The target was the transcriptional regulator MraZ from Acetobacteraceae.

Target sequence: MSVFLGTHQNRLDAKGRVSIPAAFRTALRSQAAAGESLVILRPSHLHPCIEAWPPAAFAALSQPLDRMDIFSDDHDDLAAALYADAYPMDADREGRIILPEPLKEHAGLTEAVAFMGVGKTFQIWEPAAAERRRAEARTRSRALSGARPAPRPEADA

Starting minibinder sequence: SGLTPEEAAEEERKHRAKLGRIAKIMFEVFDESGIKDEAQRSIFKASVFLNIDDRFQARMAARAAQ

All structures and binding effects described here were computed predictions rather than measurements.

## Step 1: Positions 18, 30 and 55

In the predictions, changing binder lysine 18 to glutamine, phenylalanine 30 to isoleucine and arginine 55 to lysine appeared to compromise binding severely relative to the starting design, the initial baseline. Lys18 had formed a salt bridge with target Asp77 and lain against Asp73 and Asp74, while Phe30 and Arg55 had touched target Leu61 and Ala80, respectively. The variant could not be placed reliably. Losing a positive charge beside an acidic patch was a plausible cost, but no single replacement could be blamed, and none was kept.

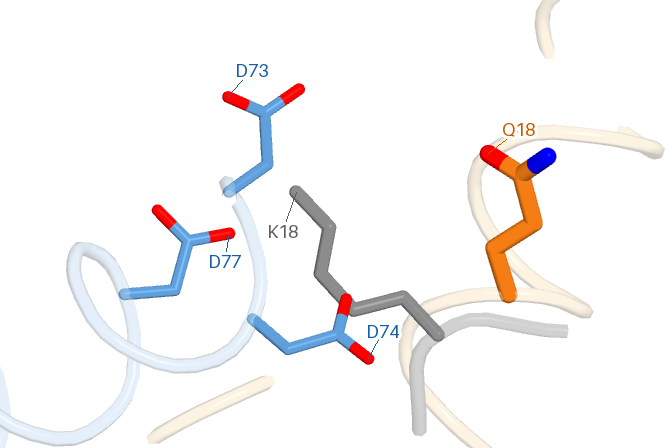
Lysine 18 to glutamine, overlaid on the earlier pose near target Asp73, Asp74 and Asp77, with the old side chain gray, the new one orange and target residues blue. Here and below, any dashes link polar atoms that lie close in one sampled model; only those that persist from model to model count as bonds in the text.

## Step 2: Position 21

With arginine 21 changed to tyrosine, the design ended up a weaker predicted binder. The ring rested on target Met68 and Asp74, but arginine's salt bridge to Asp74 was gone, and binder Ile22 also lost touch with that aspartate. Charge pairing seemed to be worth more here than aromatic packing, and arginine stayed.

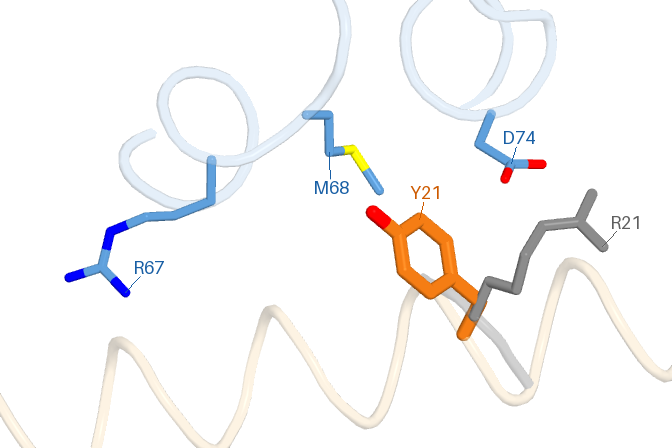
Arginine 21 to tyrosine, with target Arg67, Met68 and Asp74.

## Step 3: Positions 21, 29 and 52

Changing arginine 21 to glycine, valine 29 to isoleucine and isoleucine 52 to tyrosine produced far looser modelled binding than the baseline. No dependable pose emerged. Glycine could not preserve the salt bridge to target Asp74, and it tends to destabilize helices. The larger side chains might also have fitted poorly where Val29 had met target Gln63, Pro64 and Arg67, or where Ile52 had met Asp77 and Ala81. The set was discarded with these effects unresolved.

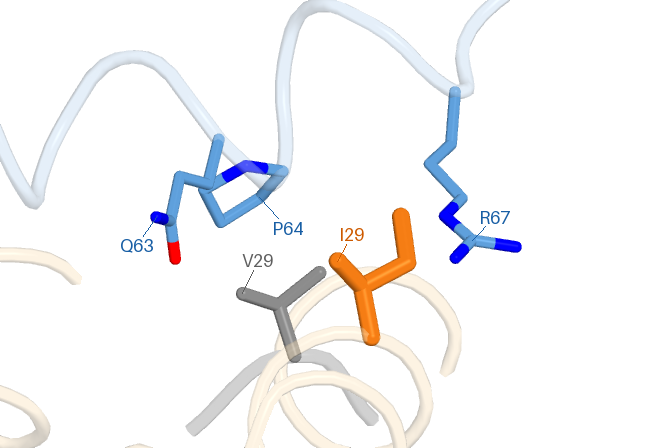
Valine 29 to isoleucine, with target Gln63, Pro64 and Arg67.

## Step 4: Positions 22, 29 and 35

The replacements isoleucine 22 to leucine, valine 29 to tyrosine and isoleucine 35 to tyrosine, when placed in the baseline, shifted predicted binding unfavorably. Ile22 had nestled against target Met68, Asp74 and Leu78, whereas Ile35, in the loop between the binder's helices, had only grazed target Ala60. Altered branching at 22 or aromatic bulk at 29 and 35 might have spoiled the fit, but the pose was too uncertain to tell. The baseline stood.

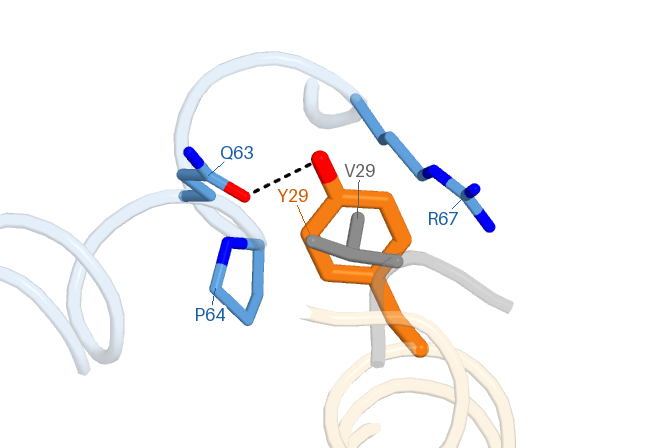
Valine 29 to tyrosine, with target Gln63, Pro64 and Arg67.

## Step 5: Position 55

Changing arginine 55 to tryptophan left the binder's computed hold on the target much looser. Arg55, in the second helix, had leaned on target Ala80, in a stretch flanked by aspartates. The variant gave no trustworthy contacts, but a rigid, uncharged ring probably suited these acidic surroundings less than a flexible cation. Arginine was retained.

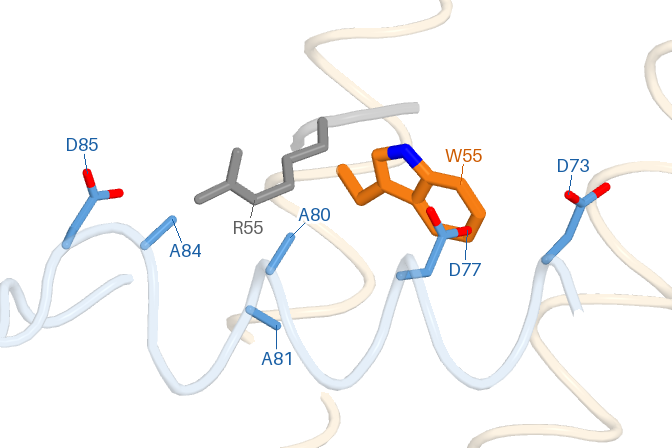
Arginine 55 to tryptophan, overlaid on the earlier pose near target Asp77, Ala80, Ala81 and Asp85.

## Step 6: Position 51

Predicted binding under the change of asparagine 51 to glutamate was impaired. The binder's asparagine had hydrogen-bonded to target His45 and fitted against both His45 and Ala81. Glutamate is longer, is charged and lacks the amide's hydrogen-bond donor. Any of these differences might have mattered, since no reliable pose was available to distinguish them. Asparagine stayed.

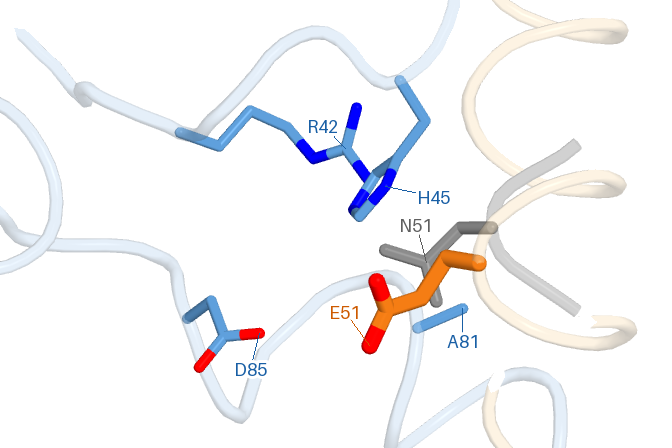
Asparagine 51 to glutamate, with target Arg42, His45, Ala81 and Asp85.

## Step 7: Positions 27, 33 and 43

By the calculations, changing phenylalanine 27 to threonine, serine 33 to glutamine and isoleucine 43 to glutamate appeared to boost binding. Position 27 made no consistent target contact before or after. Gln33 reached far enough to hydrogen-bond with target Gln63, which serine had only brushed. Glu43 settled against target Leu46 and formed a salt bridge with Arg133, an interaction unavailable to isoleucine. Elsewhere, binder Arg16 gained hydrogen bonds to the backbone of target Arg152 and Glu154.

The new polar contacts offered a reasonable explanation, though the credit could not be divided. All three replacements entered the baseline.

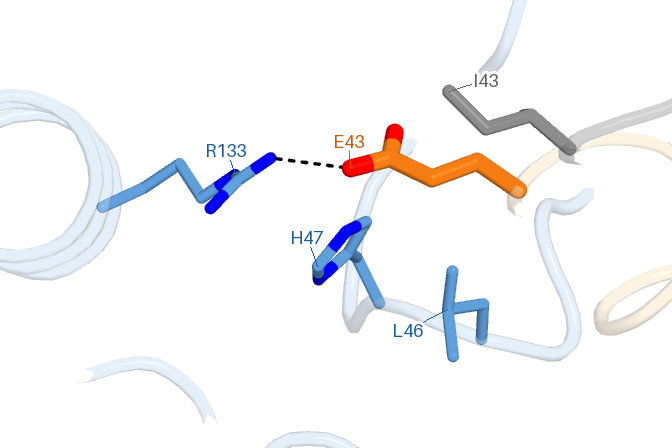
Isoleucine 43 to glutamate, with target Leu46, His47 and Arg133.

## Step 8: Position 53

After aspartate 53 was changed to isoleucine, the design came out a weaker binder in the model. Asp53 had rested on Pro151 in the target's C-terminal tail, whereas isoleucine found no steady partner. Binder Arg16 also lost its links to target Arg152 and Glu154. The more hydrophobic residue apparently loosened the association with the tail, and it was dropped.

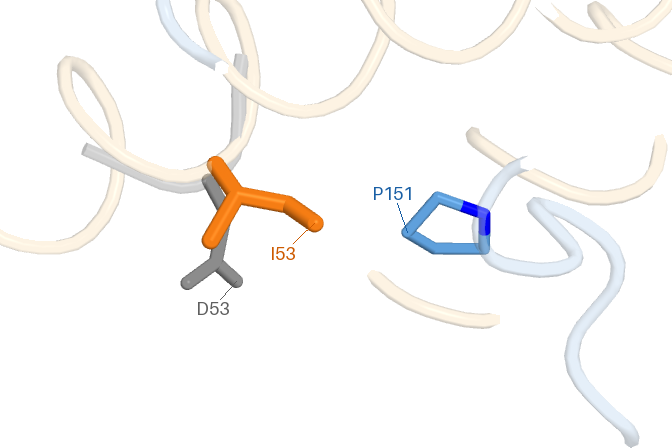
Aspartate 53 to isoleucine, with target Pro151.

## Step 9: Position 29

Changing valine 29 to serine produced predicted binding about equivalent to the baseline. Serine still touched target Pro64 but gave up Gln63. Meanwhile, binder Gln33 packed against Gln63 and hydrogen-bonded to the backbone of target Ala60, perhaps compensating for its smaller neighbor. Without a clear gain, valine remained.

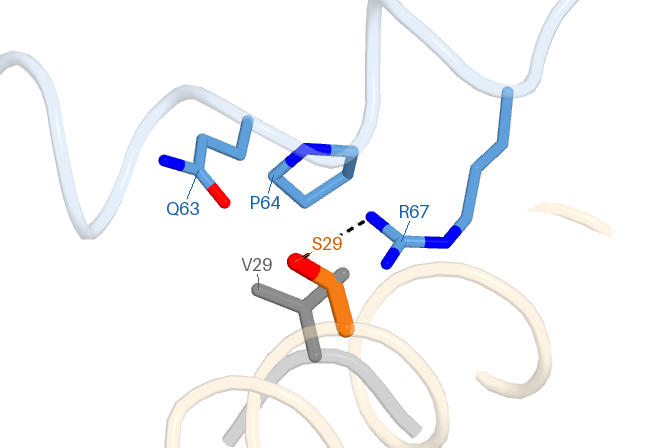
Valine 29 to serine, with target Gln63, Pro64 and Arg67.

## Step 10: Position 49

Introduced into the baseline, the replacement phenylalanine 49 to leucine shifted computed binding favorably. The ring had spanned target Pro151 and Pro153, while leucine touched only Pro151, so local contacts did not explain the gain. Binder Asn51, however, acquired a hydrogen bond to the backbone of target Ala81, suggesting that the smaller residue let the second helix seat better. Leu49 was carried forward.

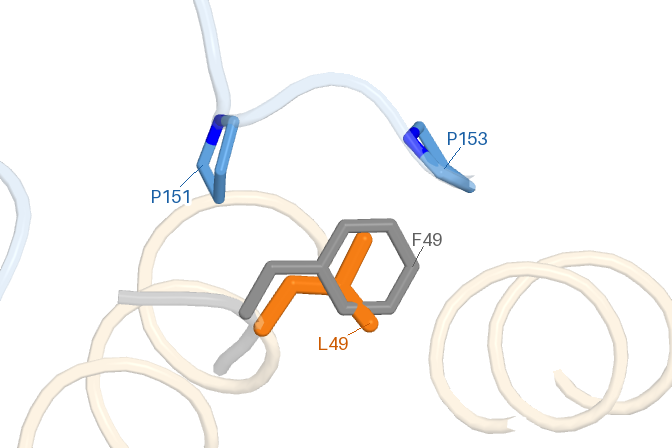
Phenylalanine 49 to leucine, with target Pro151 and Pro153.

## Step 11: Position 44

Changing phenylalanine 44 to leucine left the predicted hold far looser than the baseline's. Phe44 had occupied a hydrophobic patch formed by target Trp53, Leu61 and Leu82, of which leucine reached only Trp53. The same exchange that had helped beside the tail probably left this site underfilled. Phenylalanine was kept.

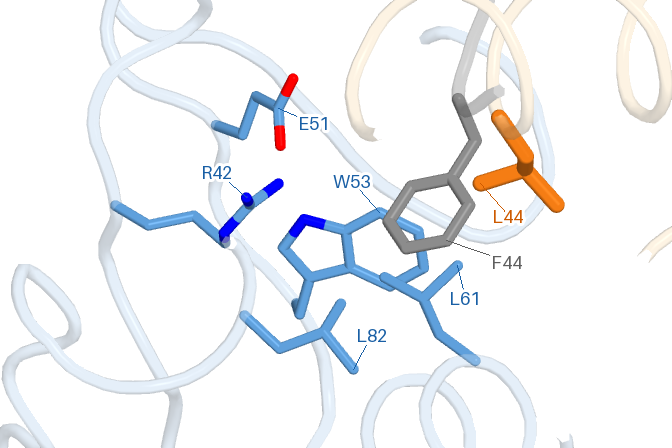
Phenylalanine 44 to leucine, with target Trp53, Leu61 and Leu82.

## Step 12: Position 30

Modelled binding under the change of phenylalanine 30 to tyrosine was greatly improved. In the baseline of this step, Phe30 had no steady target contact. Tyrosine hydrogen-bonded to the backbone of target Leu61 and lay against Leu61 and Pro64. Binder Ile35 and Gln40 also closed onto Leu61, with Gln40 reaching target Trp53 as well.

Because the two side chains differ only by a hydroxyl, that group probably anchored the ring and helped organize the packing around it. Tyr30 joined the baseline.

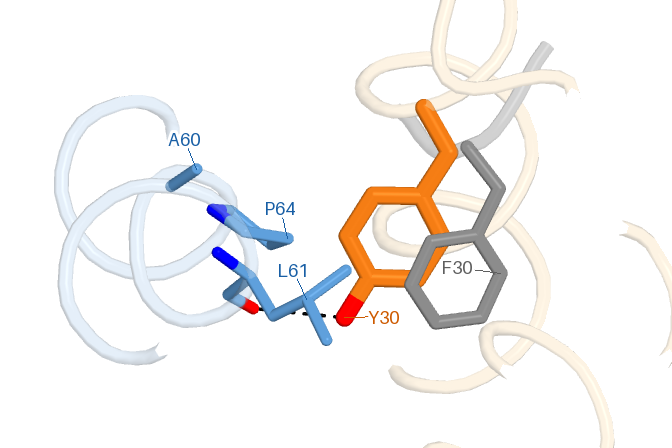
Phenylalanine 30 to tyrosine, with target Ala60, Leu61 and Pro64.

## Step 13: Position 18

According to the model, changing lysine 18 to arginine appeared to be neutral. Lysine had formed a salt bridge with target Asp77, and arginine's broad guanidinium group extended the pairing to Asp73 and Asp74. The extra contacts brought no clear benefit, perhaps because either cation already satisfied this acidic patch. Lysine stayed.

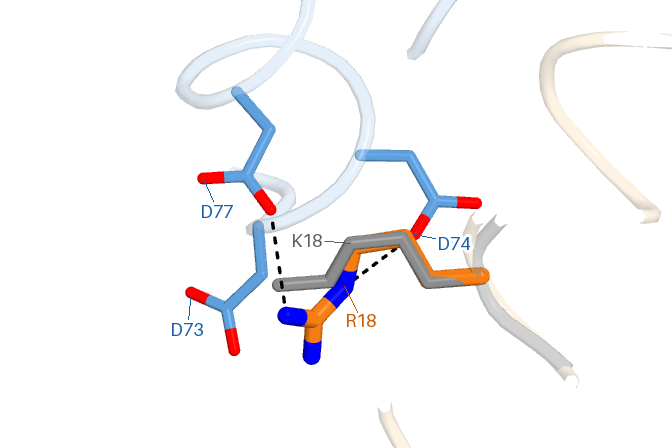
Lysine 18 to arginine, with target Asp73, Asp74 and Asp77.

## Step 14: Positions 25, 50 and 54

With isoleucine 25 changed to valine, leucine 50 to valine and aspartate 54 to glutamate, the design was expected to bind much like the baseline. Val25 kept target Pro64 and Met68 and added Arg67. Val50 retained target His45 but lost Leu46 and the tail, while Glu54 kept the hydrogen bond to His45 without the salt bridge to Arg148. These tail contacts seemed dispensable, unless gains elsewhere masked their loss. The set was not adopted.

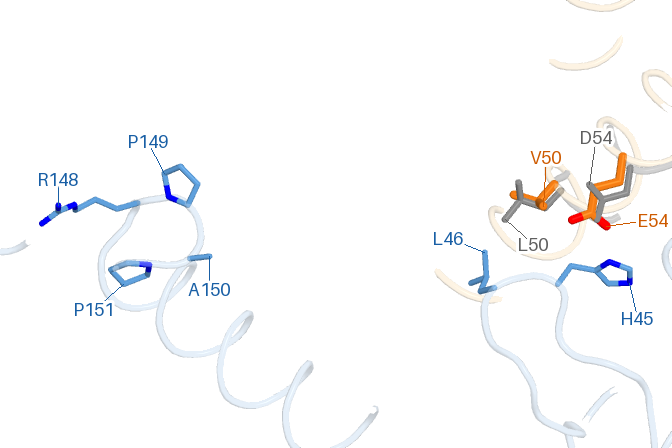
Leucine 50 to valine and aspartate 54 to glutamate, with target His45, Leu46 and Arg148 through Pro151.

## Step 15: Position 52

Changing isoleucine 52 to tyrosine, this time alone, produced far looser predicted binding than the baseline. Tyrosine kept contact with target Asp77 but lost Ala81. In the binder's first helix, Lys18 and Ile22 also lost their packing against target Asp77 and Asp74, respectively. The ring was probably too bulky for the site and disturbed the neighboring helix, which may also have contributed in step 3. Isoleucine remained.

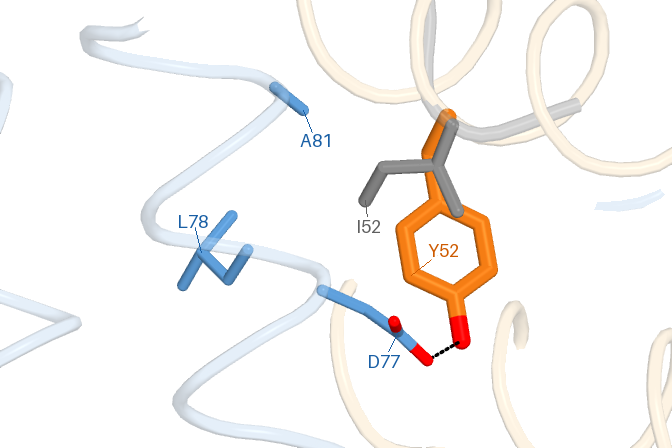
Isoleucine 52 to tyrosine, with target Asp77, Leu78 and Ala81.

## Step 16: Position 46

The replacement alanine 46 to leucine, when placed in the baseline, left computed binding about where it was. The larger side chain maintained contact with the target's own Leu46 and reached target Ala150. There seemed to be room for it but little to gain from touching the tail, so alanine stayed.

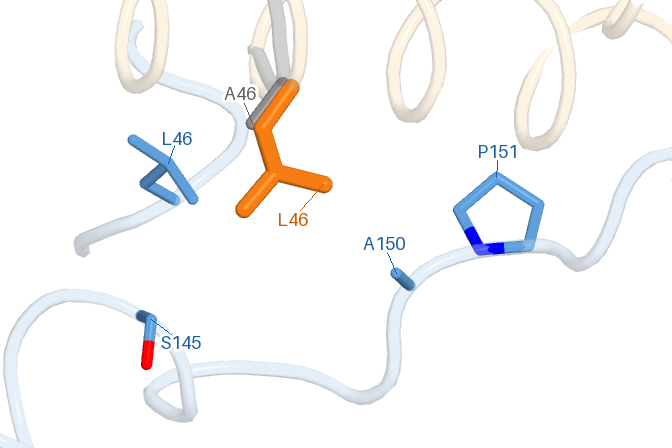
Binder alanine 46 to leucine, with target Leu46, Ser145, Ala150 and Pro151.

## Step 17: Position 25

Changing isoleucine 25 to threonine left the modelled hold essentially as it was. Threonine kept target Met68 and exchanged Pro64 for Arg67. Together with valine in step 14, this suggested that a smaller branched side chain sufficed beside Met68, even a partly polar one. The baseline was unchanged.

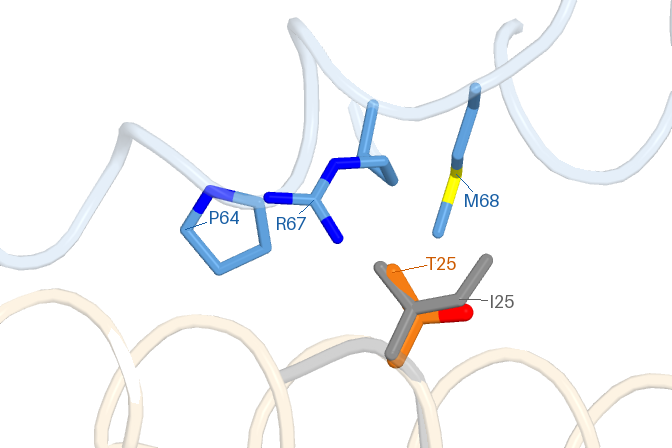
Isoleucine 25 to threonine, with target Pro64, Arg67 and Met68.

## Step 18: Positions 47, 50 and 54

Under the changes serine 47 to asparagine, leucine 50 to alanine and aspartate 54 to glutamate, predicted binding was preserved. Asn47 maintained serine's hydrogen bonds to target Glu51 and the His45 backbone, and also bonded to Ser44. Ala50 and Glu54 stayed on target His45 but released the tail. New polar contacts might have offset lost packing, although step 14 had tolerated similar losses without Asn47. None of these replacements was carried forward.

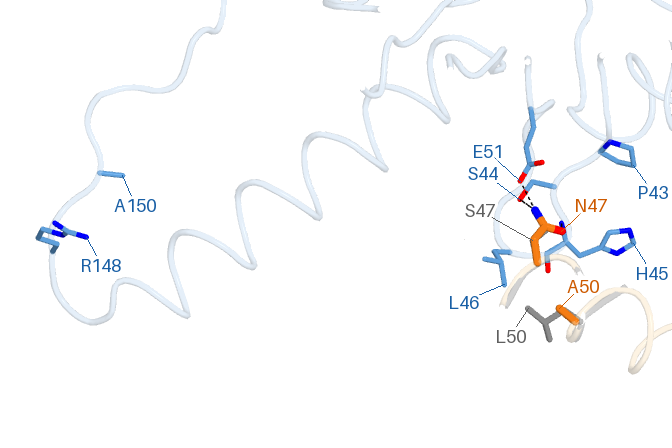
Serine 47 to asparagine and leucine 50 to alanine, with target Ser44, His45, Leu46 and Glu51.

## The resulting design and the target's preferences

The best design was the one from step 12, predicted to bind far better than the start. It carried Thr27, Tyr30, Gln33, Glu43 and Leu49, and its interface was modelled with confidence.

Final sequence: SGLTPEEAAEEERKHRAKLGRIAKIMTEVYDEQGIKDEAQRSEFKASVLLNIDDRFQARMAARAAQ

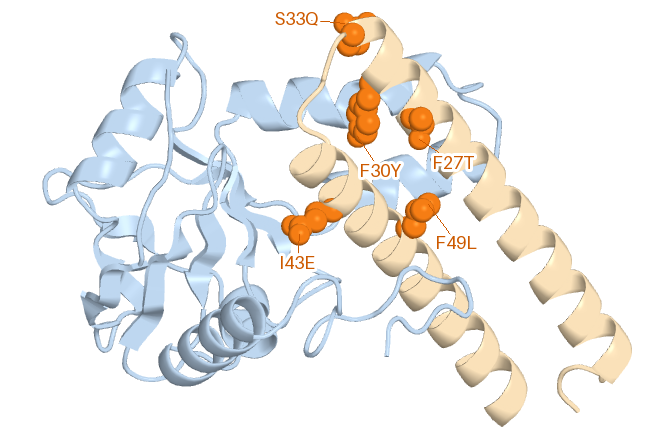
The whole final complex, with the target pale blue, the binder pale orange and side chains that differ from the start as orange spheres.

The predictions favored a hydrophobic center built on two binder residues: Phe44, filling the patch of target Trp53, Phe58, Leu61 and Leu82, and Tyr30, combining ring packing with a hydrogen bond to the Leu61 backbone. Facing the target's acidic stretch, they favored positive side chains at binder positions 18, 21 and 55, which in the final model paired with Asp77, Asp74 and Asp85, respectively. Compact Ile52 suited target Ala81, and the neutral amide of Asn51 suited His45. Leucine was preferred to phenylalanine at 49, and Thr27, Gln33 and Glu43 helped as a group, although the salt bridge to target Arg133 did not persist in the final model.

Binder positions 25, 29, 46, 47, 50 and 54 accepted some variation without predicted gain, and more contact with the target's tail was not reliably better. The predictions argued against shrinking Phe44, placing aromatic rings at 21, 52 or 55, putting glutamate at 51, or exchanging the binder's Asp53 for isoleucine.